Nanobody variants against a bacterial response regulatory domain-containing protein

Target, possibly one domain of the full protein: MAASTKKILLVEDDRFLRRACEASLRQRGFTVVPAMDGEEGLRLARSETPDLILLDLLMPRLPGIEVLRALKADGATKNIPVLVLSNSSREQDVAEVMELGAVDYWVKANLSLKELSERVVRLLGG

Starting nanobody, numbered sequentially along the chain: QVQLQESGGGLVQAGGSLRLSCAASEHTSSGSVGGWFRQAPGKEREFVAAIFWNEENTYYADSVKGRFTISRDNAKRTQYLQMSSLKPEDTAVYYCAAFGLRSSDGRYTSSTYWGQGTQVTVSS

All structures and binding effects described here were computed, and none was measured.

Variant 1. G34L in CDR1 was combined with Y59L in CDR2, and computed binding went down sharply from the starting design. Binder Gly34 had only grazed target Phe16, whereas binder Tyr59 had lain against the target's helical Ala23, Ser24 and Gln27 and hydrogen-bonded to Ser24. The variant had no reliable pose, and neither mutation could be blamed separately. The starting design remained the current lead.

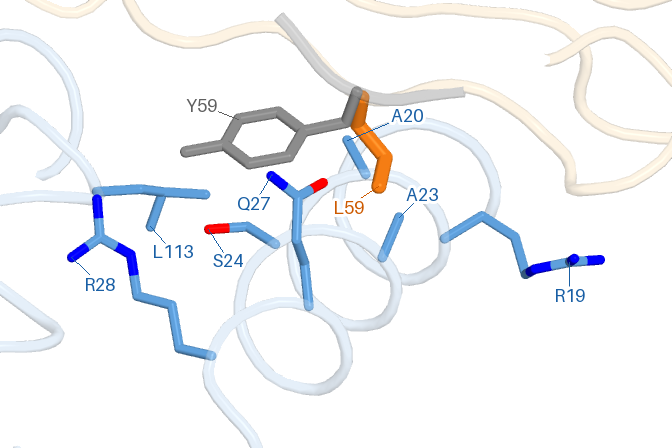
Y59L is laid onto the earlier pose near target Ala23, Ser24 and Gln27, with the old side chain gray, the new one orange and target residues blue. Only one of the repeated predictions is pictured each time, with dashes for its possible hydrogen bonds; the text follows the consensus of the predictions, so the two can differ.

Variant 2. V33Y in CDR1, together with Y59Q, scored below the current lead. Binder Val33 had rested against target Phe16. Tyrosine added bulk there, while glutamine at 59 kept hydrogen-bonding groups but gave up the ring. Either could have disturbed packing, but the modelled complex was too uncertain to tell.

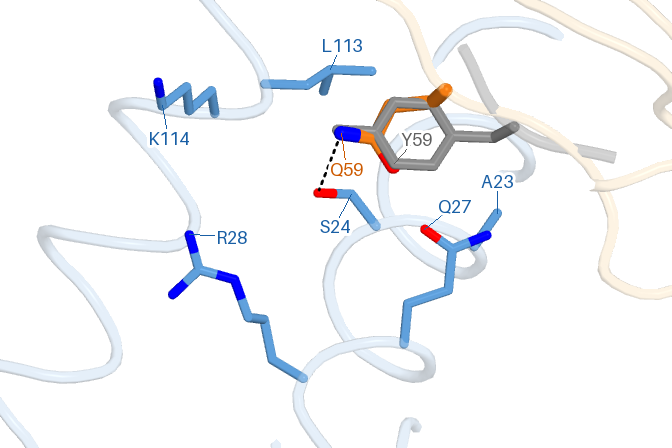
Y59Q is shown with target Ala23, Ser24, Gln27 and Leu113.

Variant 3. The CDR3 mutations F99L and T112P were predicted to be harmful as a pair. Binder Phe99 had contacted target Phe16, Leu17 and Lys108, and binder Thr112 had touched Phe16 and hydrogen-bonded to target Asp14. Leucine offers less surface than phenylalanine, and proline has no hydroxyl. No dependable pose emerged, and both were dropped.

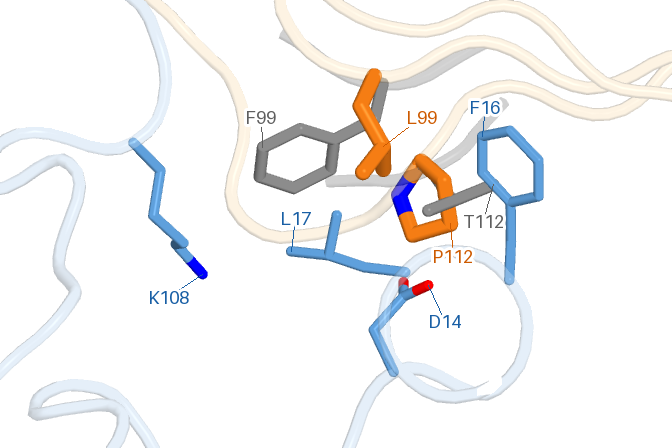
F99L and T112P are laid onto the earlier pose beside target Asp14, Phe16, Leu17 and Lys108.

Variant 4. With Y59F alone, predicted binding was reduced. The mutation kept the ring that had covered the target helix and removed only the hydroxyl, yet the nanobody could no longer be placed confidently. This suggested that the hydroxyl mattered, without establishing its bond to target Ser24 as the reason. Tyr59 stayed.

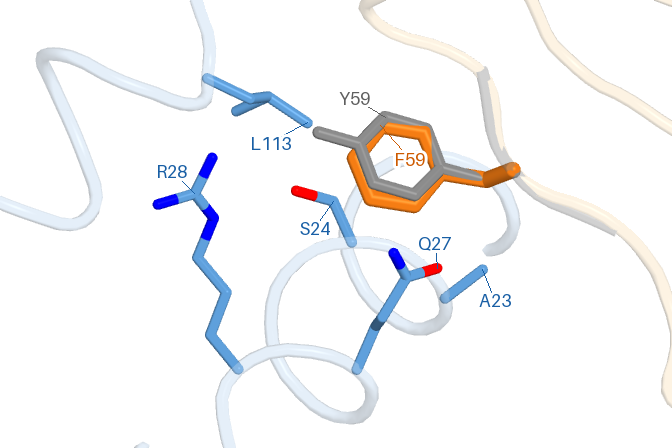
Y59F is overlaid on the earlier pose near target Ala23, Ser24 and Gln27.

Variant 5. Y59N with the CDR3 mutation A97V scored far below the current lead. Asparagine was probably too short to replace tyrosine along the target helix, and valine may have crowded target Phe16, which binder Ala97 had touched. With no trustworthy pose, the two effects stayed unresolved, and neither mutation was kept.

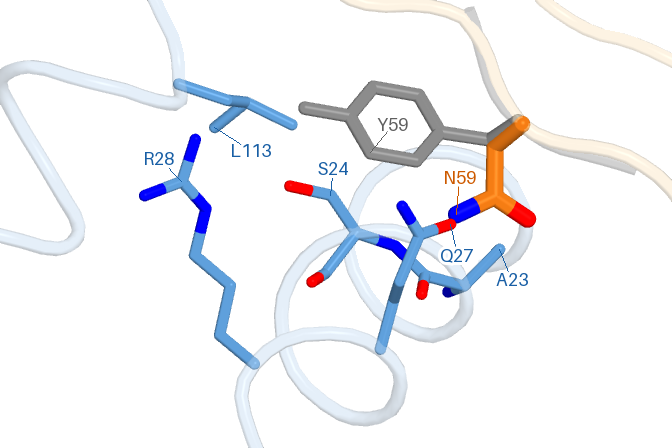
Y59N is laid onto the earlier pose with target Ala23, Ser24, Gln27 and Arg28.

Variant 6. T112P was tried by itself, and computed binding went down. No reliable placement was found, but proline could not have reproduced the hydrogen bond from binder Thr112 to target Asp14. Its constrained backbone may also have distorted CDR3 beside target Phe16. The mutation was discarded, and it could have accounted for the loss in variant 3.

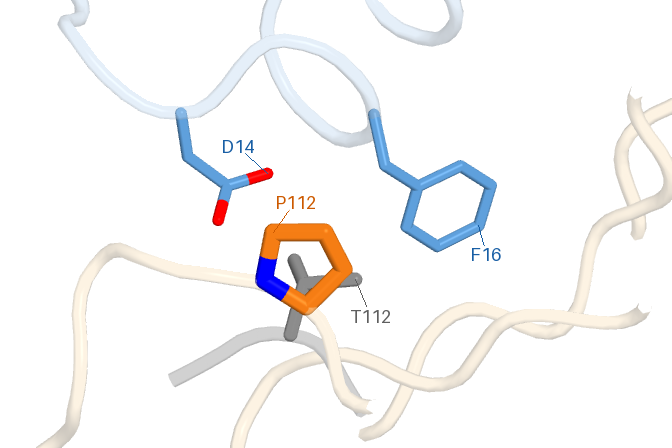
T112P is overlaid on the earlier pose next to target Asp14 and Phe16.

Variant 7. V33L and F99L together left predicted binding essentially unchanged. Binder Leu33 still lay against target Phe16, while Leu99 only brushed it and lost target Leu17 and Lys108. New contacts may have compensated: binder Tyr59 reached target Leu113, and binder Leu101 met target Ala109. Binder Ser110 stopped packing against target Asn87, and Tyr59 lost its hydrogen bond to target Ser24, so that bond appeared dispensable here. The current lead was retained.

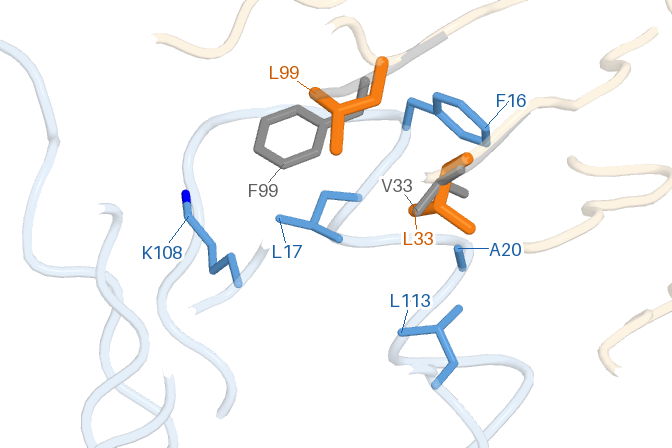
V33L and F99L are shown among target Phe16, Leu17, Ala20, Lys108 and Leu113.

Variant 8. G34L paired with Y108S in CDR3 was predicted to be harmless, with no clear gain. Binder Leu34, like the glycine, made only marginal contact with target Phe16. Binder Ser108 gave up the tyrosine's contact with target Ala109, and framework Arg45 came near the similarly charged target Arg15. The pair was not adopted, but tolerance of Leu34 here pointed toward Y59L as the larger problem in variant 1.

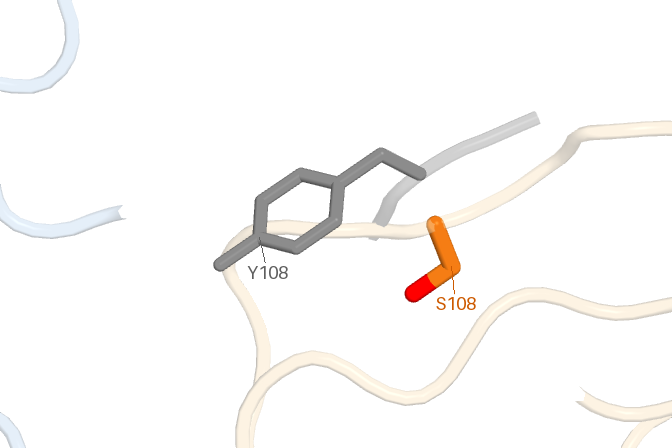
Y108S is shown with the old binder laid onto the new pose and no target residue near enough to draw.

Variant 9. The CDR1 mutation G35K greatly reduced predicted binding and was rejected. Binder Gly35 had been just within reach of target Phe16. A long, charged side chain probably fitted poorly beside that nonpolar ring, although there was no credible pose in which to check this.

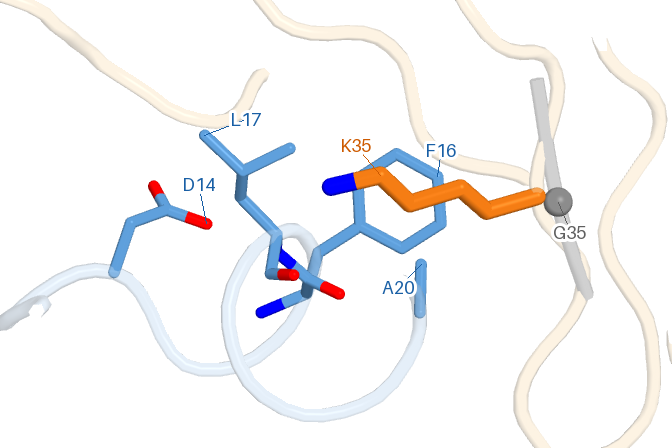
G35K is laid onto the earlier pose near target Asp14, Phe16, Leu17 and Ala20.

Variant 10. Y108S on its own improved predicted binding, and this variant became the current lead. Binder Tyr108 had leaned on target Ala109, which the smaller serine hardly reached. No new contact appeared, so the contacts did not explain the gain. Comparison with variant 8 suggested that G34L had cancelled the benefit there.

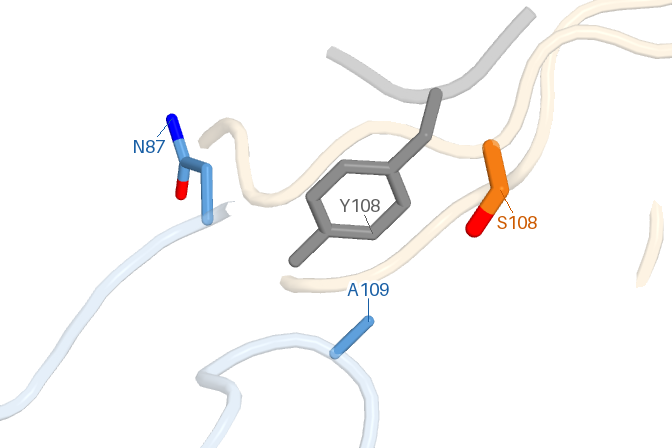
Y108S is shown beside target Asn87 and Ala109.

Variant 11. G35E with S110T in CDR3 sent computed binding steeply down, and neither was carried forward. Binder Ser110 had touched and hydrogen-bonded to target Asn87, and threonine kept a hydroxyl while adding a methyl group. The new contacts could not be established. Given variant 9, bulk or buried charge at binder position 35, next to target Phe16, seemed the likelier cause, though S110T was not tested separately.

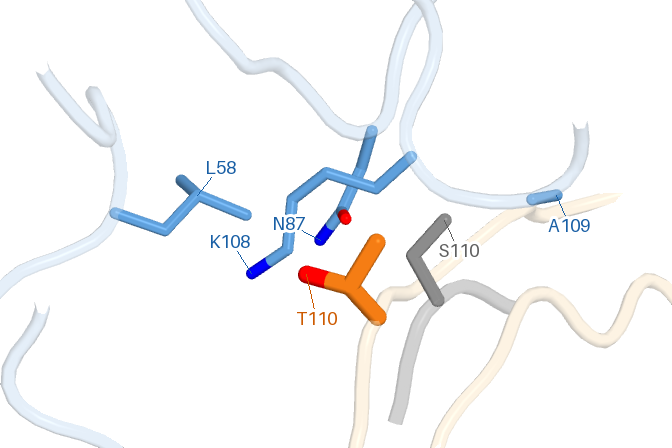
S110T is overlaid on the earlier pose with target Leu58, Asn87, Lys108 and Ala109.

Variant 12. With F52E and N57S, both in CDR2, the nanobody was much more likely to bind, by the model, and both entered the current lead. Binder Phe52 had made nonpolar contacts with target Ala20 and Leu113. Glu52 instead lay along target Ser112, Leu113 and Lys114, hydrogen-bonding to Ser112 and to the backbone of the other two. A target loop runs into a helix here, and exposed backbone NH groups at a helix start generally suit a carboxylate. Binder Asn57 had lacked a stable target contact, and Ser57 only skimmed Lys114. Target Leu113 also gained contact with binder Val33 while losing its packing and backbone hydrogen bond with binder Glu55. Glu52 offered a plausible explanation, but the gain could be assigned only to the pair.

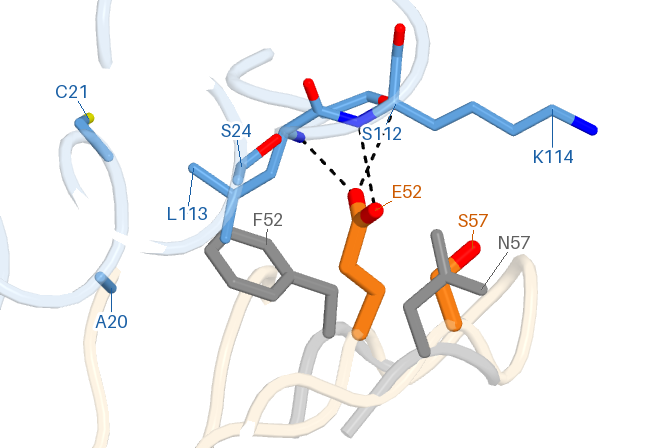
F52E and N57S are shown with target Ala20, Ser24, Ser112, Leu113 and Lys114.

Variant 13. F99Y scored about level with the current lead and was not kept. Binder Tyr99 preserved the ring's contacts with target Phe16, Leu17 and Lys108 but lacked the one Phe99 now made with target Leu111. The added hydroxyl formed no hydrogen bond to the target and apparently contributed little.

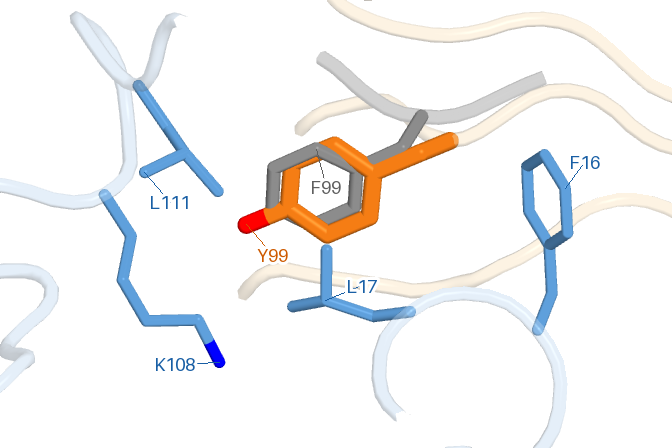
F99Y is shown among target Phe16, Leu17, Lys108 and Leu111.

Variant 14. After S111K in CDR3, predicted binding was about the same. Neither serine nor lysine at this binder position held a lasting contact with the target, which probably explained why the extra length and charge were tolerated. The current lead kept its serine.

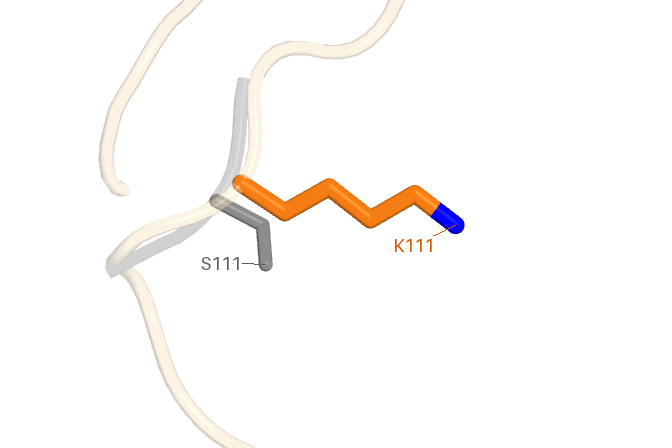
S111K is shown with no target residue close enough to be drawn.

Variant 15. V33W combined with S110Y was predicted to be harmful. Binder Trp33 kept the valine's contacts with target Phe16 and Leu113 and added Leu17, Ala20 and Leu111. Binder Tyr110 traded the hydrogen bond to target Asn87 for packing against target Lys108 and Ala109. Elsewhere in the binder, Ala50 gained contact with target Phe16, Trp114 lost it, and Phe99 lost target Lys108. The larger rings may have displaced useful interactions, but their effects were not separated. Both were dropped.

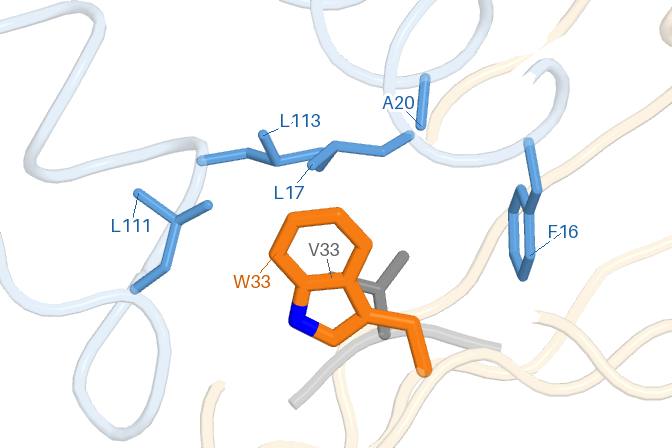
V33W is shown with target Phe16, Leu17, Ala20, Leu111 and Leu113.

The best design overall was variant 12, carrying F52E, N57S and Y108S. Its computed binding was far above that of the start, and its interface was predicted with moderate confidence.

Final nanobody: QVQLQESGGGLVQAGGSLRLSCAASEHTSSGSVGGWFRQAPGKEREFVAAIEWNEESTYYADSVKGRFTISRDNAKRTQYLQMSSLKPEDTAVYYCAAFGLRSSDGRSTSSTYWGQGTQVTVSS

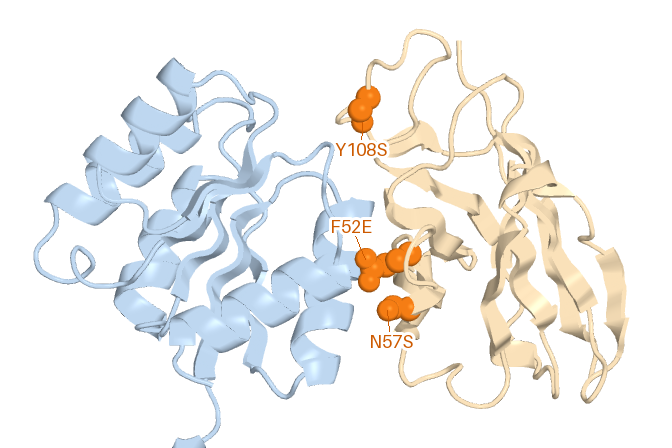
The final complex is shown with the target pale blue, the binder pale orange and the side chains changed by F52E, N57S and Y108S as orange spheres.

The predictions favored a binder that surrounded target Phe16 with Val33, Phe37, Ala97, Phe99, Thr112 and Trp114, a largely nonpolar set. Tyrosine was tolerated at 99, as were leucines at 33 and 99 together. Binder Phe47 and Tyr59 covered the adjoining target helix, and every variant that replaced Tyr59 scored lower, even with phenylalanine. The favored polar contacts ran from binder Thr112 to target Asp14, from binder Ser110 to target Asn87, and from binder Glu52, introduced with Ser57, to the target helix start at Ser112 through Lys114. Serine was preferred to tyrosine at binder position 108.

The predictions argued against charged side chains in place of binder Gly35, proline at binder position 112, and the tested combinations that put a large aromatic ring at 33. A close fit around target Phe16, with well-matched hydrogen bonds nearby, appeared to matter more than added bulk.